# Fitting a minibinder to human FAM72A

The binder covers a surface of human FAM72A where exposed leucines on a short helix lie beside a hydrophobic patch of valine, proline and phenylalanine. Loops bearing acidic residues border this surface.

Target sequence: MSTNICSFKDRCVSILCCKFCKQVLSSRGMKAVLLADTEIDLFSTDIPPTNAVDFTGRCYFTKICKCKLKDIACLKCGNIVGYHVIVPCSSCLLSCNNGHFWMFHSQAVYDINRLDSTGVNVLLWGNLPEIEESTDEDVLNISAEECIR

Starting binder, 85 residues: SNPILARIGKLFPKAGIDQAAFERLERLYRRLEASKDEAERRAIARQLRAEIDRVIAGLNERRRYHRRLKMALLAFRMEPLEPLQ

In silico complex, binder last:
Amino acid sequence: MSTNICSFKDRCVSILCCKFCKQVLSSRGMKAVLLADTEIDLFSTDIPPTNAVDFTGRCYFTKICKCKLKDIACLKCGNIVGYHVIVPCSSCLLSCNNGHFWMFHSQAVYDINRLDSTGVNVLLWGNLPEIEESTDEDVLNISAEECIR
Amino acid sequence: SNPILARIGKLFPKAGIDQAAFERLERLYRRLEASKDEAERRAIARQLRAEIDRVIAGLNERRRYHRRLKMALLAFRMEPLEPLQ
């Protein structure tokens, strides 16, 4: 276990799937809790899951923390599965958080633990290779444009 | 001092962007802090937001650390800077 108070490297990596149609939404999922209410369970991911979801509706603000959000829906079945943080509020930005801005509702999404290359151990976030140039360029450019807007 | 601007300062060196851009943000924010005229504060805030937008536009092809920096810049951009308190 890490000695750092704010560390996420020991968290399990999950495959996230739509509860309604079983579409894989992300292979880089993390169990999380809502910063504004830690009793609310969510899943989060770092890479934009834009191959499996799309935005729906208009931007809105949360009541508690004033984050600017936009809902995301599964591309296969059309059900709302979560939201993207367009602009975090100062409280959420400055808190101990995992740096993920794509969220999935536990009511709409389930997780499966991802196994490492041995097939025996659960893959941990600290064991993931860092997201660098080629993956970042394609995915982050799309996400960055959507976030700025 | 502003805690979001401090967070931006910690993240900025890792982004590989010319540090002069952060120094411009700092100078604009210091001018804003010193201003007691609401019209002047609105003008400085517009300049600050324009500089933030320029930095964000320059981050588009960057690494994972750029996501945290971009979000900090967006949060700072949305601060209610114009009021005197």

All structures and binding effects described here are computed, and none has been measured.

In the starting model, binder helix 1 gathers P3, I4 and R7 around target L93 and L94. Helix 4 sets M71 against target P88 and F101, L74 against target V87, and R67 against target D46. Each trial modifies the best design so far, called the reference. Residues belong to the binder unless marked as the target's.

## Trial 1: N60T

Taken on its own, N60T appears to favor binding in the prediction. Neither asparagine nor threonine at this loop position holds a steady target contact. The binder shifts, bringing E61 against target P48 and giving R67 a hydrogen bond to the backbone of target D46, while R68 loses one to target N98. The branched threonine may act indirectly by shaping the loop. This variant becomes the reference.

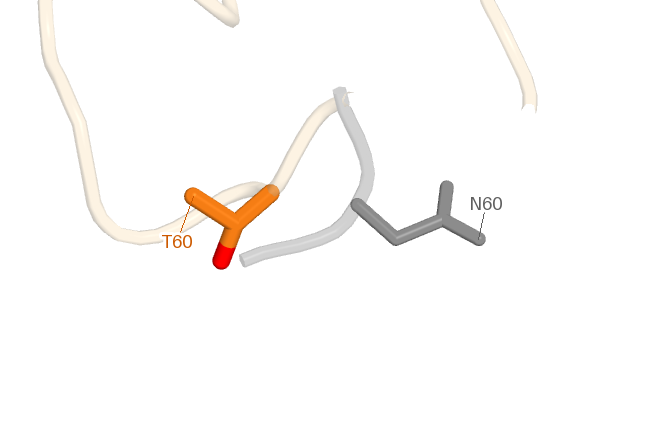
N60T, with the old binder overlaid on the new pose and no target residue near enough to draw; close-ups show old side chains in gray, new ones in orange and target residues in blue. Each close-up shows one of several predicted models, with close polar atoms joined by dashes; the discussion ignores those that don't recur across predictions.

## Trial 2: R7L, P13V and E23D

The variant carrying R7L, P13V and E23D probably associates less readily than the reference, according to the prediction. In helix 1, R7 rests on target L94 and hydrogen-bonds to the backbone of target L93. Leucine cannot make that bond and instead lies against target L93 and R149. Positions 13 and 23 have no steady target contacts, but their share in the result cannot be separated. The reference stands.

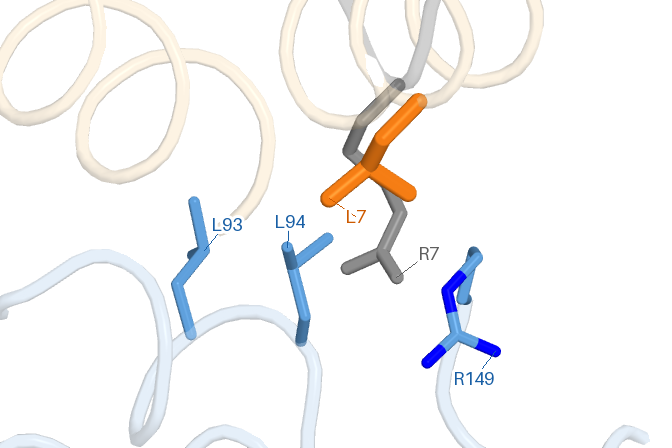
R7L with target L93, L94 and R149.

## Trial 3: A39K and Y65K

In this binder, A39K with Y65K leaves predicted binding about the same. Y65, in helix 4, only grazes target E130, whereas lysine forms salt bridges with target E132 and D136. Position 39 stays out of contact. More salt bridges appear as the binder moves, but R67 loses its backbone hydrogen bond. Exposed charge pairs may barely repay the cost of shedding water. Neither substitution is kept.

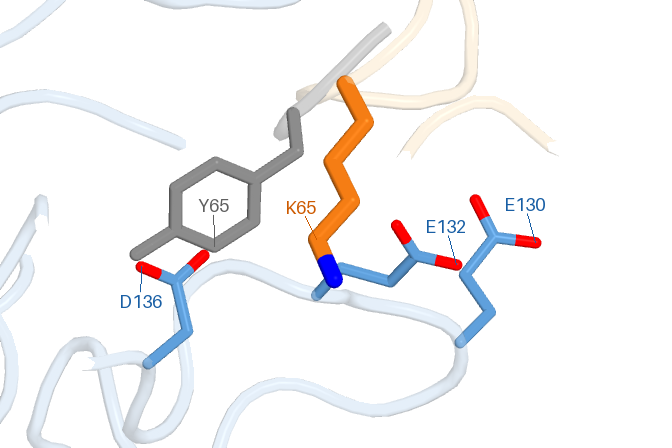
Y65K with target E130, E132 and D136.

## Trial 4: R7F and Y65K

Under R7F and Y65K, the predicted affinity moves downward. Phenylalanine touches target M1, L93 and L94 but gives up the arginine's hydrogen bond, while K65 pairs with target E133. The altered pose separates P3 from target L94 and E61 from target P48, so the new contacts may not compensate for those displaced. The pair is set aside.

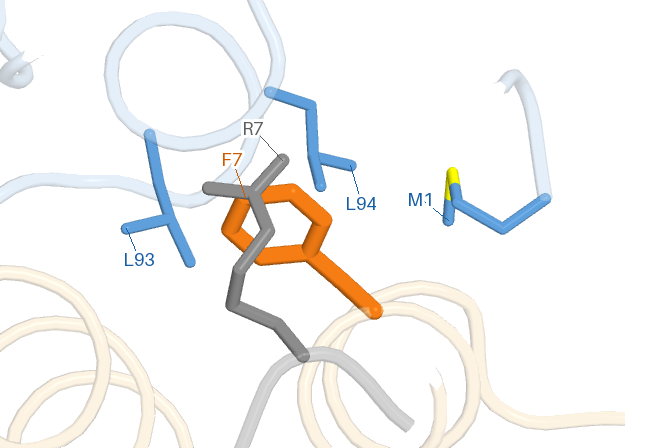
R7F with target M1, L93 and L94.

## Trial 5: R67E

R67E is predicted to be neutral for binding. Reversing this helix 4 charge removes a salt bridge and a hydrogen bond with target D46. The binder resettles, however, with glutamate against target P48 and hydrogen-bonded to target W102, while R64 takes up contact with target D46. These replacements plausibly offset the loss. The reference retains R67.

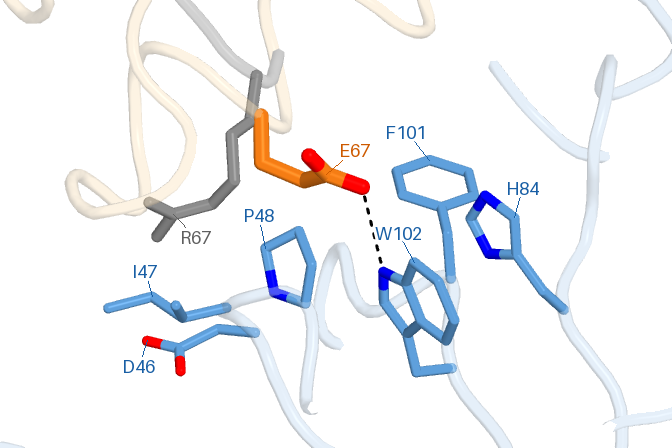
R67E with target D46, P48, W102 and neighboring residues.

## Trial 6: R7W

Taken on its own, R7W probably disfavors binding in the model. Tryptophan covers target L93 and L94 without reproducing the backbone hydrogen bond, and K10 gains hydrogen bonds to target S2. A large ring might seem a natural partner for two leucines, but this single substitution suggests that added bulk offers no advantage here. It is not carried forward.

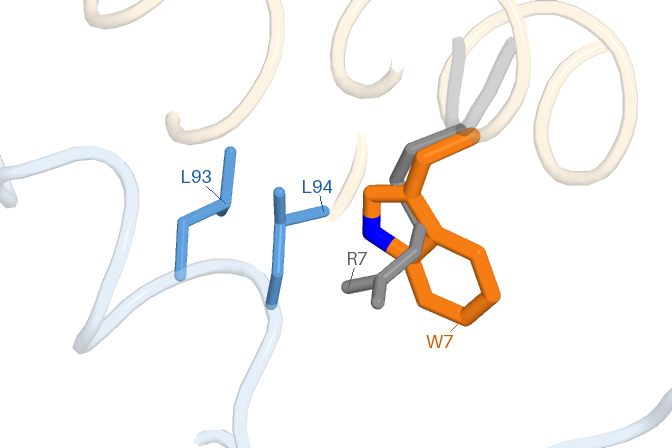
R7W with target L93 and L94, the old binder overlaid on the new pose.

## Trial 7: G16K and R62Q

The variant with G16K and R62Q is predicted to associate less readily than the reference. Both positions lie in loops. K16 brushes target I131, and position 62 trades a faint contact with that residue for faint ones with target I47, E132 and D136. Removing a positive charge near an acidic loop could be costly, as could losing glycine's backbone freedom, but these slight contacts do not settle the cause. Both substitutions are dropped.

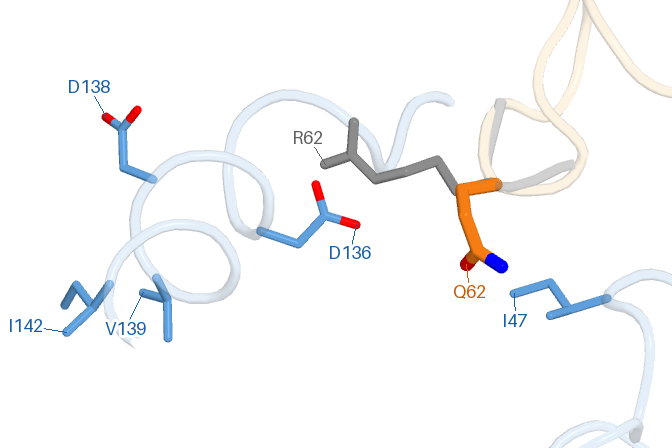
R62Q with target I47, D136, D138, V139 and I142.

## Trial 8: R7L and Y65K

In this binder, combining R7L and Y65K sharply reduces predicted binding. L7 lies against target L93 and L94, and K65 forms salt bridges with target E137 and E146. Meanwhile, E61 leaves target P48, and R67 loses both packing and its hydrogen bond at target D46. K65 has now found different acidic partners in three variants, suggesting an attraction that specifies no single pose. Neither substitution can be blamed alone, and the reference is unchanged.

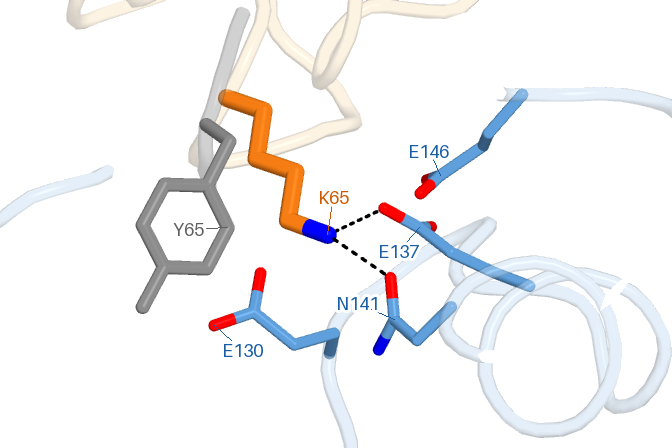
Y65K with target E130, E137, N141 and E146.

## Trial 9: E61L, R63N and M71V

Under E61L, R63N and M71V, the predicted affinity falls steeply. In the reference, loop residues E61 and R63 lie by target P48 and E133 respectively, and M71 reaches from helix 4 to target P88 and F101. The variant cannot be placed reliably, so its contacts are unknown. Valine is shorter than methionine and less suited to a helix, which could weaken the hydrophobic contact, although the two lost charges may also matter. All three are discarded.

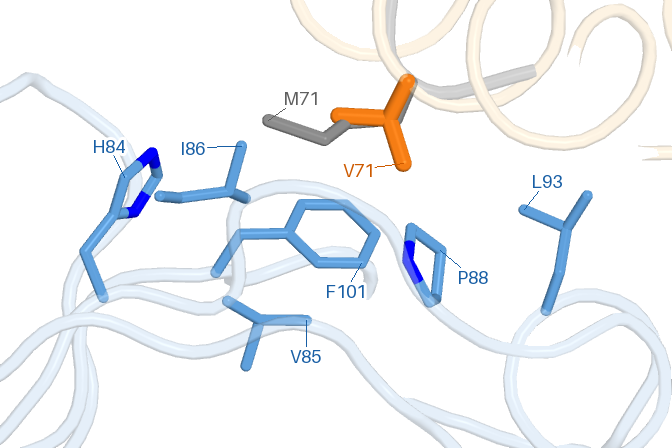
M71V with target P88, F101 and neighboring residues.

## Trial 10: P3Y and R67M

P3Y with R67M is predicted to be unfavorable for binding. Tyrosine, near the start of helix 1, meets target L94 as proline did. Methionine exchanges arginine's polar bonds to target D46 for contact with target F101, and E61 comes away from target P48. Because R67E was tolerated, the missing salt bridge alone is an unlikely explanation; the changed pose or the tyrosine may contribute. The reference stands.

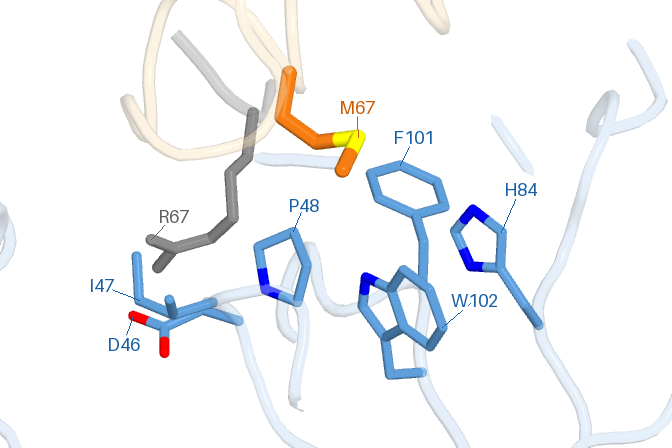
R67M with target D46, P48, F101 and neighboring residues.

## Trial 11: I4V and R7L

Taken together, I4V and R7L appear neutral for predicted binding. In helix 1, I4 touches target S90 and L93, whereas the smaller valine touches target L93 and L94. L7 meets target N4 and L93. Both target leucines thus remain covered, which may explain why the R7 hydrogen bond is dispensable in this setting. Neither substitution is adopted.

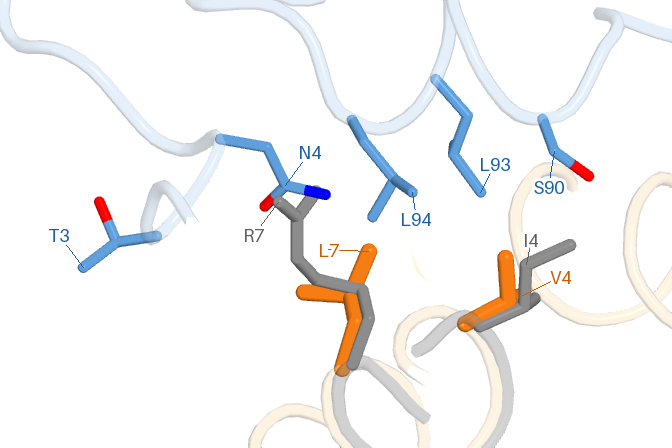
I4V and R7L with target T3, N4, S90, L93 and L94, the old binder overlaid on the new pose.

## Trial 12: A15Y and Y65K

The variant bearing A15Y and Y65K is predicted to associate far less readily than the reference. A15 in helix 1 has no steady target contact, and Y65 only skims target E130. No dependable pose emerges for the variant, so contacts cannot explain the loss. Tyrosine might crowd the binder's own fold, but its effect is not isolated. The pair is rejected.

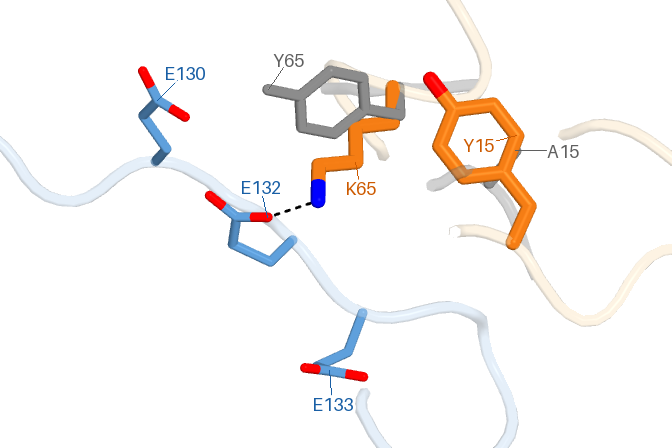
A15Y and Y65K with target E130, E132 and E133.

## Trial 13: Q47R and P80D

In this binder, Q47R with P80D boosts predicted binding. Neither position 47 in helix 3 nor position 80 in helix 4 steadily touches the target, before or after. However, E79 now hydrogen-bonds to both the side chain and backbone of target S90. Proline interrupts helical hydrogen bonding, so replacing it may help position its neighbor, though Q47R could also contribute. Both substitutions join N60T in the reference.

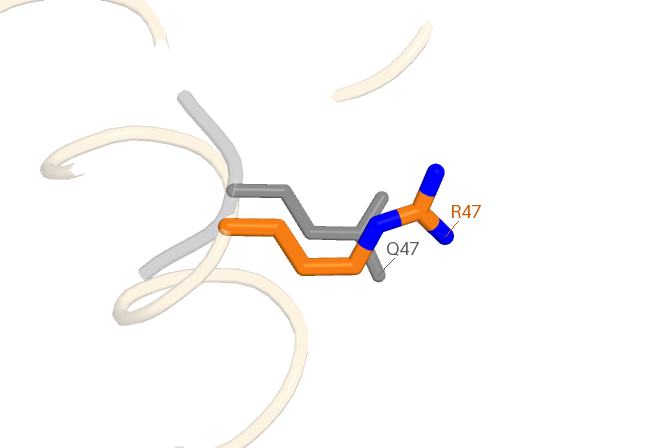
Q47R, with no target residue near enough to draw.

## Trial 14: R7L, K10R and R77A

Under R7L, K10R and R77A, the predicted affinity moves upward. L7 replaces the arginine's backbone hydrogen bond with nonpolar contact across target L93 and L94. Positions 10 and 77, in helices 1 and 4, have no steady target contacts, and the shifted binder loses several interactions elsewhere, so the contacts do not fully explain the gain. Given its earlier results, the value of R7L seems to depend on the surrounding sequence. All three enter the reference.

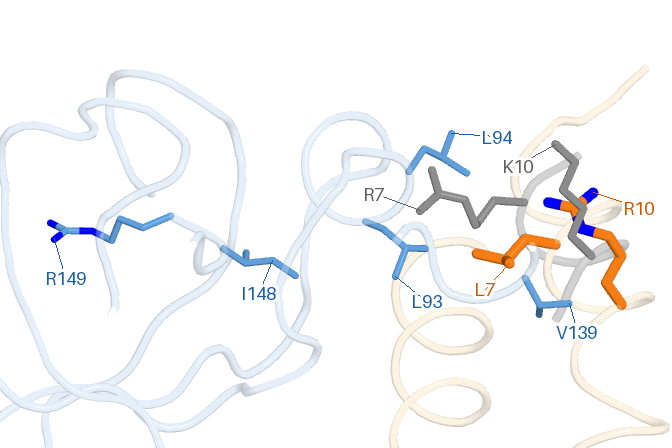
R7L and K10R with target L93, L94, V139, I148 and R149.

## Trial 15: E61P

E61P is neutral for computed binding. Proline rests against target P48 just as glutamate does, suggesting that this loop contact depends more on packing than on charge. The pose adjusts and R62 gains a salt bridge to target E132, without a net benefit. The reference keeps E61.

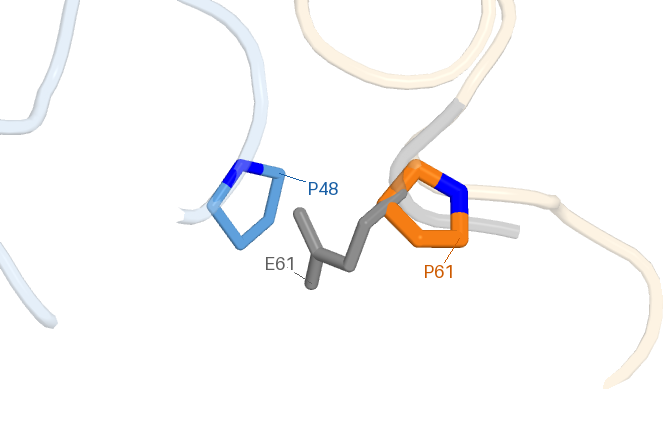
E61P with target P48.

## Trial 16: K36S, A75N and M78H

Taken together, K36S, A75N and M78H appear to leave predicted binding about level. In helix 4, N75 replaces alanine's packing against target P88 with hydrogen bonds to that residue's backbone and to target S90. H78 preserves methionine's contact with target V87 and adds target F61, while loop position 36 remains out of contact. Losses elsewhere may cancel these gains, as L7 leaves target L93 and L74 leaves target V87. None of the three is retained.

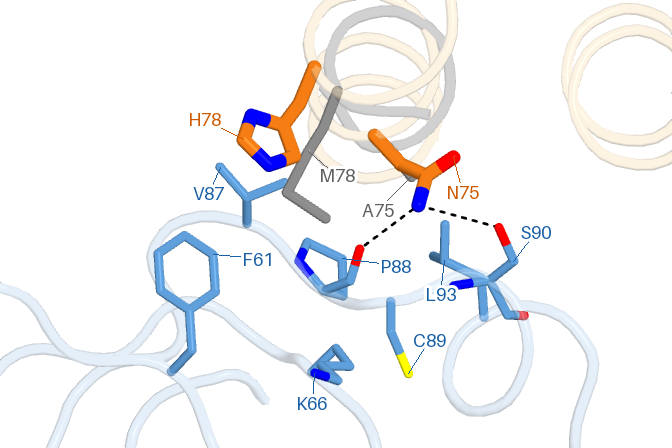
A75N and M78H with target F61, V87, P88, S90, L93 and neighboring residues.

## What the predictions favor against FAM72A

The best design comes from trial 14 and carries R7L, K10R, Q47R, N60T, R77A and P80D. It is predicted to bind far better than the starting binder, with a confidently modelled interface.

Final sequence: SNPILALIGRLFPKAGIDQAAFERLERLYRRLEASKDEAERRAIARRLRAEIDRVIAGLTERRRYHRRLKMALLAFAMEDLEPLQ

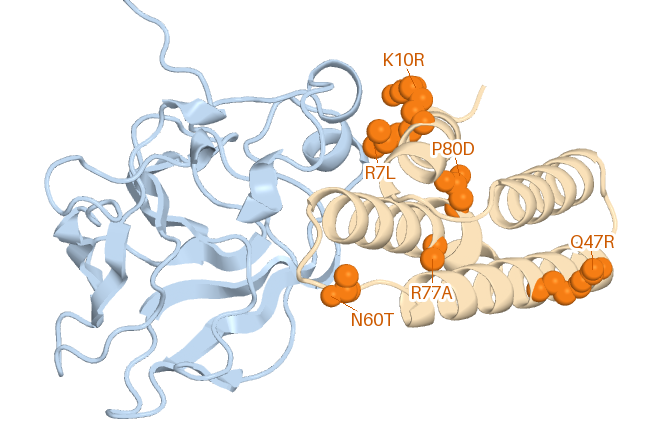
The final complex, with the target in pale blue, the binder in pale orange and side chains that differ from the start as orange spheres.

The predictions favor a nonpolar center carried by two helices. P3 and L7 cover target L94, L7 also meets target L93, and I4 rests on target S90. M71 spans target P88 and F101, the small A75 fits against target P88, and L74 and M78 cover target V87.

Around this center, the favored design uses polar side chains. R62, R63 and R67 pair with target E130, E133 and D46 respectively, although position 67 also tolerates glutamate. R68 hydrogen-bonds to target N97, and E79 to target S90. At position 61, either glutamate or proline serves against target P48.

The predictions discourage aromatic rings at position 7 and give no support to lysine at 65, whose variants range from neutral to far worse despite new salt bridges in several. Combinations that remove R62, or remove R63 while shortening M71, also fare poorly. Five of the six retained substitutions make no steady target contact, which suggests that residues supporting the interface deserve as much attention as those within it.